An antibody Fv against a leafhopper globin

The target was a globin domain-containing protein from Cicadellinae, possibly a single domain of it.

Target sequence: MASGRRTSDNLRNSRADGRRQPGAQGVSPLRRSAHERPKDLASLTDRDLRLGRATWFKNVDATPDFGMVIFKELFRQYPDVESYFLHLRGNAGSIFDSRTFRSHMTERVVPKLKEVFEALDKPEHLNEVMTKLGLYHAKLGVSGHLVENMLSVILDALKSVMHTKMQPDEETAVRTCLKSAFAIAIDTINNYEKENKQAATDS

The site was mostly helical, combining basic side chains with aromatic and aliphatic ones. The binder's heavy (HC) and light (LC) chains are each numbered sequentially.

Starting Fv: VH: EVQLQESGPGLAKPSQTLSLTCSVTGSSITRDYWNWIRKFPGNKLEYMGYISYSGSTYYNPSLKSQISITRDTSKNHYYLQLNSVTTEDTATYYCARRRKHSNDFQVWGTGTTVTVSS VL: DIVLTQSPASLPVSLGQRATISCRASKSLDDDGYDDLHWYQQKPGQPPKPLIYLAFKLASGVPARFSGSGSGTDFTLNIHPVEEEDAATYYCQHMENNLVTFGGGTKLEIK

Modelled complex:
């Protein structure tokens, strides 16, 4: 949620009653080794990476308003999540009529998703991007469970814009790519919540 | 509940050194960032600096020749020292906690007013 | 260094009306998709109270009649409807490279 940000830049992004984090910015003692993929990234095969990227970019690049497709699906499946984005509605009757919301999707959310797919074979960069996204969403109260739900929503949105039926291997590849990246954000959100809960208890 | 409380002399003369204490309860000063912020009589706020969970410090460049922030972890206190004060240092002084990974201040002390006059 | 310019400096408002307070930054506050701008309320004799963080998110315990909006260089705090207890001075704030900057303040007065 990037945002969440976010905003969300959501990526991953979240809301309301609280859920994840990863938003990796800067290097810390908790940073994963540059020579090793994160745990979930270690399950990503070269075939899934290539097929997932090909499926993603072919269909997303052909869909100018893909961010709007994602969020229409997100709010349909999880209506309470819209509350995270009311600051982007302005005076529009529907958030989907807001130029501010559309600009946020086109200029921030979709480009960030593209960056994530491009970073899947760059472990240090992926960790930095997804940890930063996770921290942002955790600060907004977005939980790791909402980020998990977002994965299925993004996949449903991708299926809805494809001209041909998504094949099982394409679905597995895209899902594995998203899961590998989102695991970093979810771990970051969960660690943020744990640290804040422990600090409050120590109070 | 985290609470911060400032204490200091109330009155100082020009050219003296101003020394303030922030007493912290409900959280250890070996976590997060511990800040000093002051409000001038015209209601302007000025950030002064911090001491971090590790004891490292940051000072506003405008004050760097005058300011020192220290701590005593056994008392869970941190301190402000401001050298060579003038009447322009008359202000209400606040201590405030900034959480790791945050850029805003969610917990503030109640403030202590210091008047510098000759 | 970043300068935050608030307007107006003084804002008289009738009960029940909308108050709109502006904060303009000398450069974009966008941090990789996040607007790092925060708002505080300070009543006489009290410390600043956190109000809004990350441009739009309400701090704990803040009523829904407060809202934040804006991005980049232009940010707005809205209060609607204005209530008696809202008489206070309001400050925006940003931090860059350890240096914290506050806006000059807006004093909200109930007419």
């Amino acid at each position: 949620m990037a945002s969440g940000r976010r905003t969300s830049d959501n990526l991953r992004n979240s809301r309301a009653d609280g859920r994840r984090q990863p938003g990796a910015q800067g290097v810390s003692p908790l940073r994963r080794s540059a020579h090793e993929r994160p745990k979930d990234l270690a399950s990503l095969t070269d075939r899934d990476l290539r097929l997932g990227r090909a499926t993603w970019f072919k269909n997303v690049d052909a869909t100018p308003d893909f961010g709007m497709v994602i969020f229409k699906e997100l709010f349909r499946q999880y209506p309470d999540v819209e509350s995270y984005f009311l600051h982007l509605r302005g005076n529009a009757g529907s958030i989907f009529d807001s130029r501010t919301f559309r600009s946020h999707m086109t200029e921030r959310v979709v480009p960030k998703l593209k960056e994530v797919f491009e970073a899947l074979d760059k472990p240090e960069h992926l960790n930095e991007v997804m940890t930063k996204l996770g921290l942002y969403h955790a600060k907004l109260g977005v939980s790791g469970h909402l980020v998990e739900n977002m994965l299925s929503v993004i996949l449903d949105a991708l299926k809805s814009v494809m001209h041909t039926k998504m094949q099982p291997d394409e679905e597995t590849a895209v899902r594995t790519c998203l899961k590998s990246a989102f695991a970093i954000a979810i771990d970051t959100i969960n660690n943020y919540e744990k640290e804040n809960k422990q600090a409050a208890t120590d109070s | 509940e985290v609470q911060l409380q400032e204490s200091g002399p109330g009155l100082a003369k020009p050219s003296q050194t101003l020394s303030l204490t922030c007493s912290v309860t409900g959280s250890s000063i070996t976590r997060d960032y511990w800040n000093w912020i002051r409000k001038f009589p015209g209601n302007k706020l000025e950030y002064m600096g911090y001491i971090s969970y590790s004891g490292s410090t940051y000072y506003n460049p405008s004050l760097k020749s005058q300011i020192s922030i220290t701590r005593d972890t056994s008392k869970n206190h941190y301190y402000l020292q401001l050298n060579s004060v003038t009447t322009e240092d008359t202000a209400t002084y606040y201590c405030a906690r900034r959480r790791k990974h945050s850029n805003d201040f969610q917990v503030w002390g109640t403030g202590t007013t210091v008047t510098v006059s000759s | 260094d970043i300068v935050l310019t608030q307007s107006p400096a003084s804002l008289p408002v009738s009960l029940g009306q909308r108050a709109t307070i502006s904060c303009r930054a000398s450069k974009s506050l966008d941090d990789d998709g996040y607007d790092d701008l925060h708002w505080y309320q300070q009543k006489p004799g009290q410390p600043p109270k956190p109000l809004i963080y990350l441009a739009f998110k309400l701090a704990s315990g803040v009523p829904a009649r407060f809202s934040g909006s804006g991005s980049g260089t232009d940010f707005t705090l809205n209060i609607h409807p204005v209530e008696e207890e809202d008489a206070a001075t309001y400050y925006c704030q940003h931090m860059e490279n350890n240096l914290v900057t506050f806006g000059g303040g807006t004093k909200l007065e109930i007419k």

Initially, acidic residues in LC CDR-L1 paired with target R108, K112 and K132, CDR-L2 lay against target L140, and HC R31 and R99 reached target D202 and N196. All structures and binding changes described here were computed, not observed.

1. The first candidate combined HC H101Y with LC G33F+Y34F. HC H101 had touched target L135 and made a backbone hydrogen bond with K139. LC G33 had bonded through its backbone to target R108, while LC Y34 lay against target K132 and Y136. Predicted binding was much weaker. No reliable pose emerged, and the changes could not be judged separately.

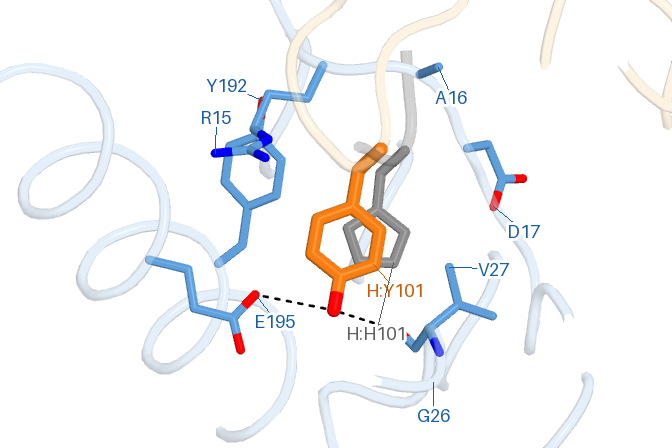
HC H101Y near target Y192 and E195, with the old side chain gray, the new one orange and target residues blue. The close-ups each come from a single predicted structure, whose polar contacts are dashed; the text counts only contacts that most of the models share.

2. HC H101Y was then tested alone, replacing the histidine beside target L135 and K139. Predicted affinity decreased. The tyrosine kept those contacts and added target Y192, but the pose shifted and LC Y34 lost target K132. Accommodating the larger ring may have cost more than it gained.

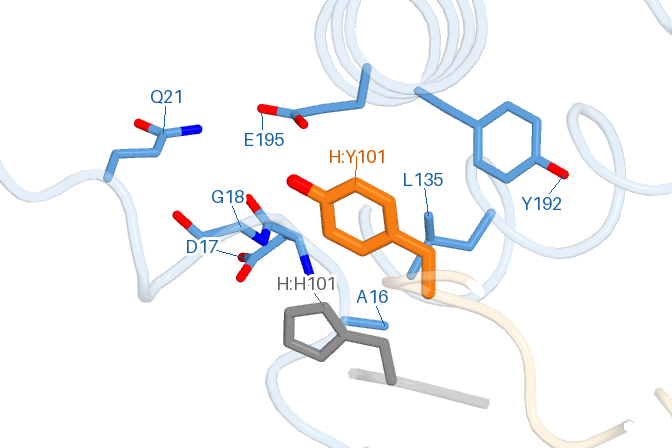
HC H101Y with target L135, Y192 and E195.

3. LC Y53G+L54M+F56E altered a framework hydrogen bond and the neighboring CDR-L2 patch. LC Y53 had bonded to the target K139 backbone, LC L54 had touched target Y136 and L140, and LC F56 had covered target H87 and L140. The candidate underperformed badly in silico. It could not be placed confidently, plausibly because it removed two rings and brought a charge to a largely nonpolar surface.

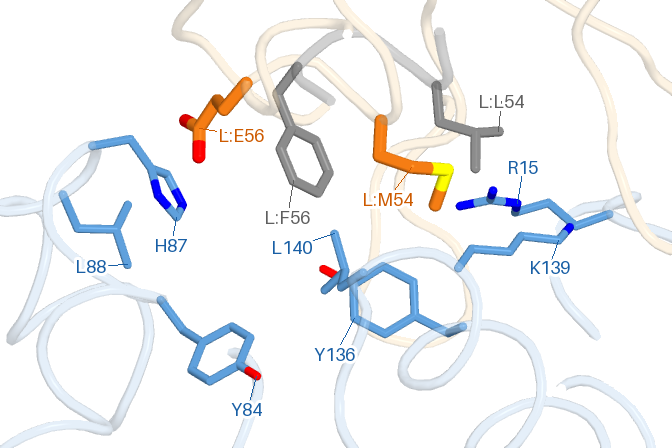
LC F56E and L54M with target H87, Y136 and L140.

4. LC G33V+Y34R+D35S replaced the glycine and aspartate that held target R108, plus the tyrosine against target K132 and Y136. The combination was predicted to be very harmful. Its pose was uncertain, but trading an acid away and adding arginine probably suited this basic surface poorly.

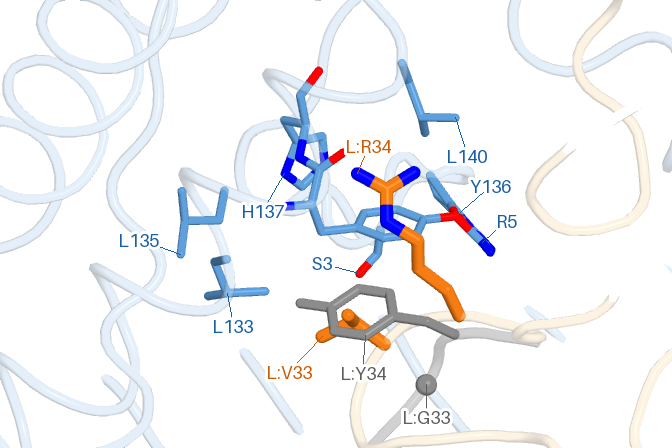
LC Y34R and G33V, overlaid on the earlier pose, near target R5, Y136 and H137.

5. HC H101Y+S102N was combined with LC Y34W. HC S102 had no persistent contact, HC H101 met target L135 and K139, and LC Y34 met target K132 and Y136. Predicted affinity increased, and this became the baseline. In a shifted pose, HC Y101 added target Y192 and E195, HC N102 hydrogen-bonded to target Y192, and LC W34 spread across target Y136, H137 and L140, also reaching S3 and G4. LC D31 gained a hydrogen bond to target Y136 and HC R31 contacted target Q198, although LC D32 approached the like-charged target E115. Since HC H101Y had been unfavorable alone, the gain presumably needed one or both companions.

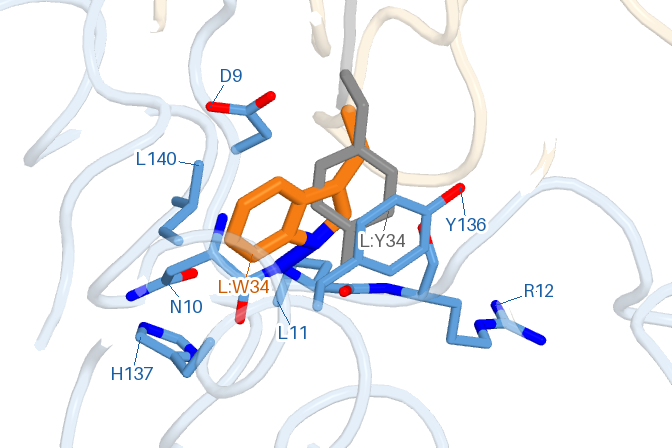
LC Y34W with target Y136, H137 and L140.

6. LC D31L replaced the aspartate that formed a salt bridge with target K132 and a hydrogen bond with Y136. Predicted binding was weaker. The Fv adopted a different pose in which leucine found no lasting partner, suggesting that the carboxylate had helped position the loop.

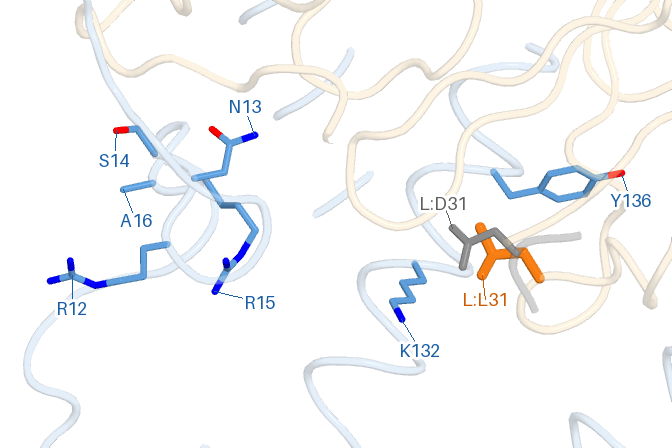
LC D31L near target K132 and Y136.

7. HC G26D changed a glycine that only grazed target A199 and S203. It was predicted to be harmless but no improvement, and was not kept. The aspartate contacted target S203 and made a backbone hydrogen bond with it, but the end of the target chain may be too mobile to offer much.

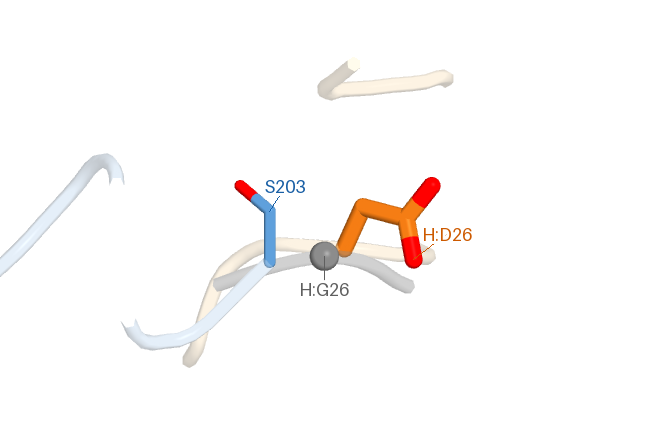
HC G26D beside target S203.

8. HC K100G removed a CDR-H3 side chain with no regular target contact. Predicted affinity fell sharply. No dependable pose resulted, and lost contacts cannot explain this. Glycine may have loosened the loop that presents HC R99 and Y101.

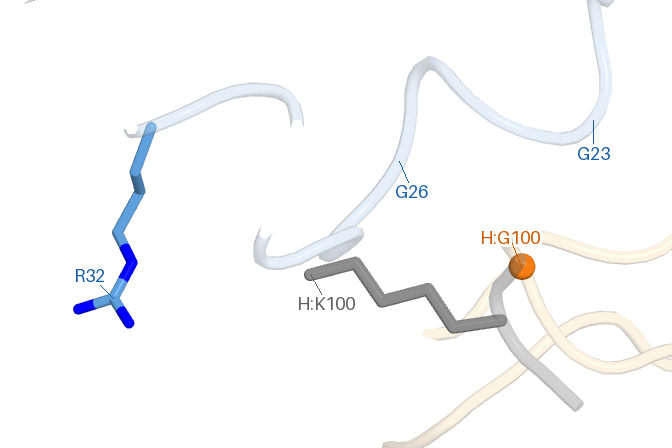
HC K100G near target G23, G26 and R32.

9. HC N103K replaced an asparagine that merely brushed target Q25. The candidate outperformed the baseline in silico and took its place. The lysine itself only skimmed target Y136, but the pose shifted and LC D36 came to rest against that ring. The benefit was therefore probably indirect.

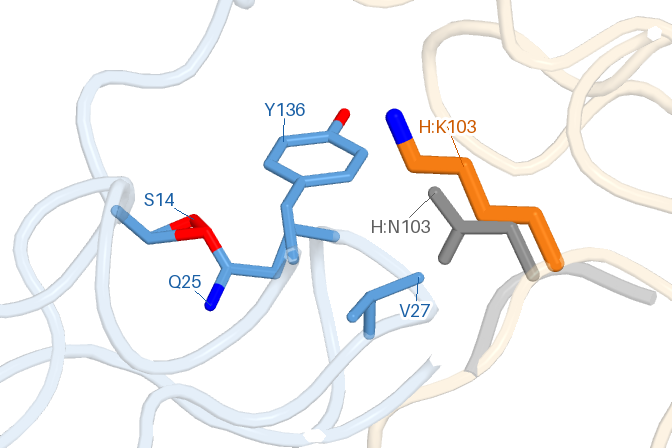
HC N103K near target Q25 and Y136.

10. LC D31K reversed the charge of the residue bonded to target K132 and Y136. This was predicted to be severely harmful. There was no trustworthy pose to inspect, but the leucine and lysine results fit together: both removed the acid, and lysine would also be expected to repel target K132.

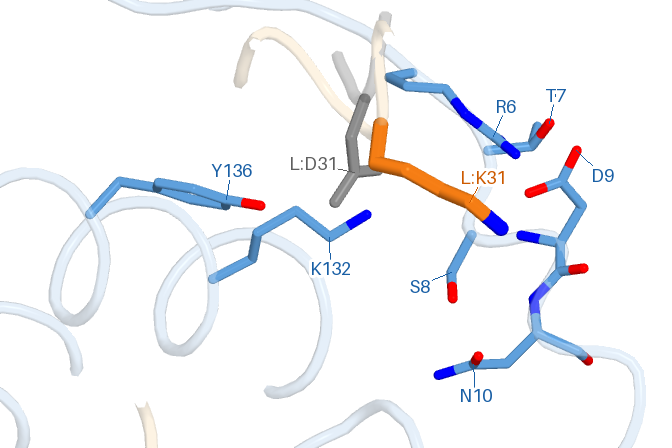
LC D31K, overlaid on the earlier pose, near target K132 and Y136.

11. HC Y50N changed a CDR-H2 tyrosine with no consistent target contact. Predicted binding was about the same, and the baseline stood. Despite a shift in pose, asparagine made no steady contact either, so the position appeared peripheral.

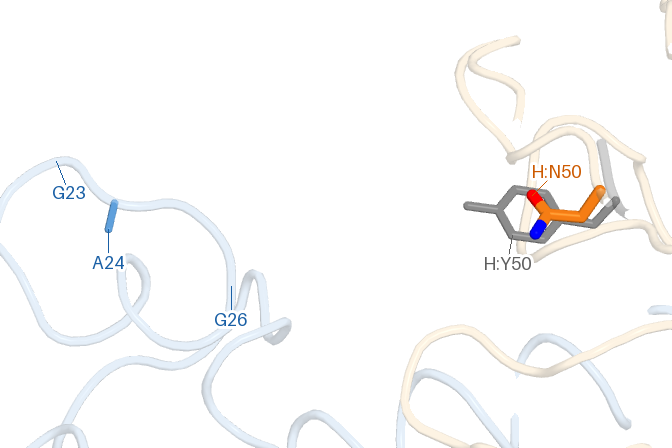
HC Y50N near target G23, A24 and G26.

12. HC R97M+R98Q was paired with LC F56T. HC R97 had lightly touched target A199, HC R98 had no stable partner, and LC F56 lay on target H87 and L140. Predicted affinity decreased greatly. The pose was unresolved, and either lost aromatic packing or a disturbed CDR-H3 base could have been responsible.

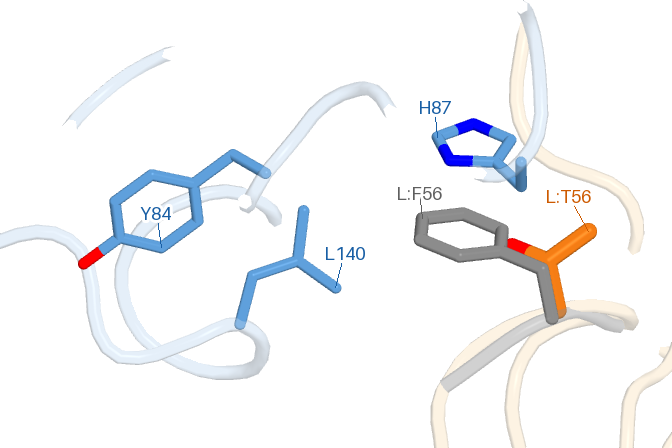
LC F56T, overlaid on the earlier pose, with target Y84, H87 and L140.

13. LC G33R put a long basic side chain where glycine now just skirted target R5, R6 and R108. The candidate fell far below the baseline in silico. The arginine pressed against the like-charged target K112 and the pose moved. LC D31 lost its bonds to target K132 and Y136, and LC D32 lost its salt bridge to K112. Repulsion and bulk probably both contributed.

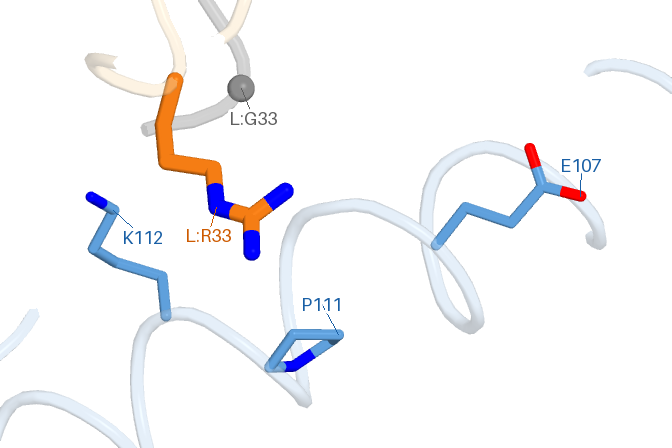
LC G33R near target E107, P111 and K112, with the old binder overlaid on the new pose.

14. HC Y58W came with LC G33H+F56T. HC Y58 had no sustained contact, LC G33 sat lightly by target R5, R6 and R108, and LC F56 covered target H87 and L140. Predicted binding was far weaker. No credible pose appeared and no change was isolated, though every candidate replacing LC G33 or F56 had fared poorly.

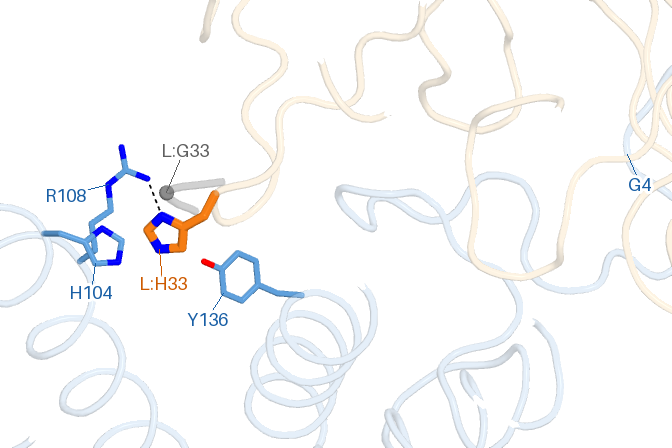
LC G33H near target H104, R108 and Y136.

15. HC Y33T shortened a CDR-H1 side chain that had no steady hold on the target. Predicted affinity was essentially unchanged, and the change was not kept. Threonine also stayed clear of the target, consistent with a tolerant position, although the shifted pose let HC N102 pack against target Y192.

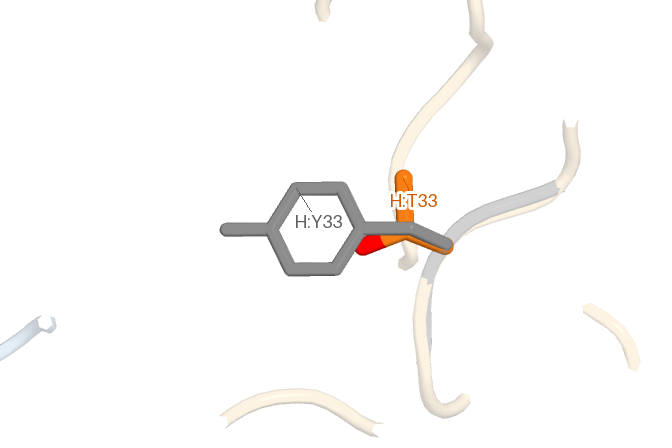
HC Y33T, with the old binder overlaid on the new pose and no target residue close enough to draw.

The best design was candidate 9, carrying HC H101Y+S102N+N103K and LC Y34W. Its interface was modelled with confidence, and its predicted binding was much stronger than that of the starting Fv.

Final Fv: VH: EVQLQESGPGLAKPSQTLSLTCSVTGSSITRDYWNWIRKFPGNKLEYMGYISYSGSTYYNPSLKSQISITRDTSKNHYYLQLNSVTTEDTATYYCARRRKYNKDFQVWGTGTTVTVSS VL: DIVLTQSPASLPVSLGQRATISCRASKSLDDDGWDDLHWYQQKPGQPPKPLIYLAFKLASGVPARFSGSGSGTDFTLNIHPVEEEDAATYYCQHMENNLVTFGGGTKLEIK

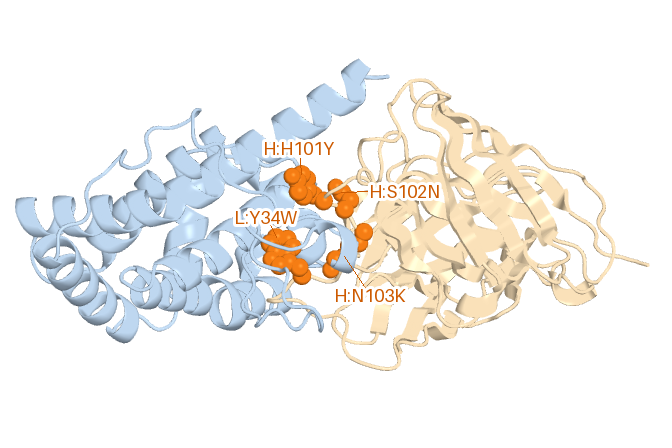
The final complex, with the target pale blue, the binder pale orange and side chains differing from the start as orange spheres.

Against this target, the predictions favor acids at LC 30, 31 and 32, facing target R108, K132 and K112, with glycine kept at LC 33. They favor aromatic or hydrophobic side chains at LC W34, L54 and F56 over target H87, Y136, H137 and L140, with LC Y53 bonding to the target K139 backbone and LC D36 to target Y136. The evidence for LC 34 and 53–56 comes only from combined changes.

On the heavy chain, the favored arrangement has Y101 and N102 at target Y192, introduced together with LC W34, and lysine at HC 103. The arginines HC R31 and R99 engage target D202 and N196, while HC 26, 33 and 50 tolerated the changes tried. The predictions argue against positive charge at LC 31 or 33, losing the LC D31 acid, stripping the CDR-L2 patch, and placing glycine at HC 100.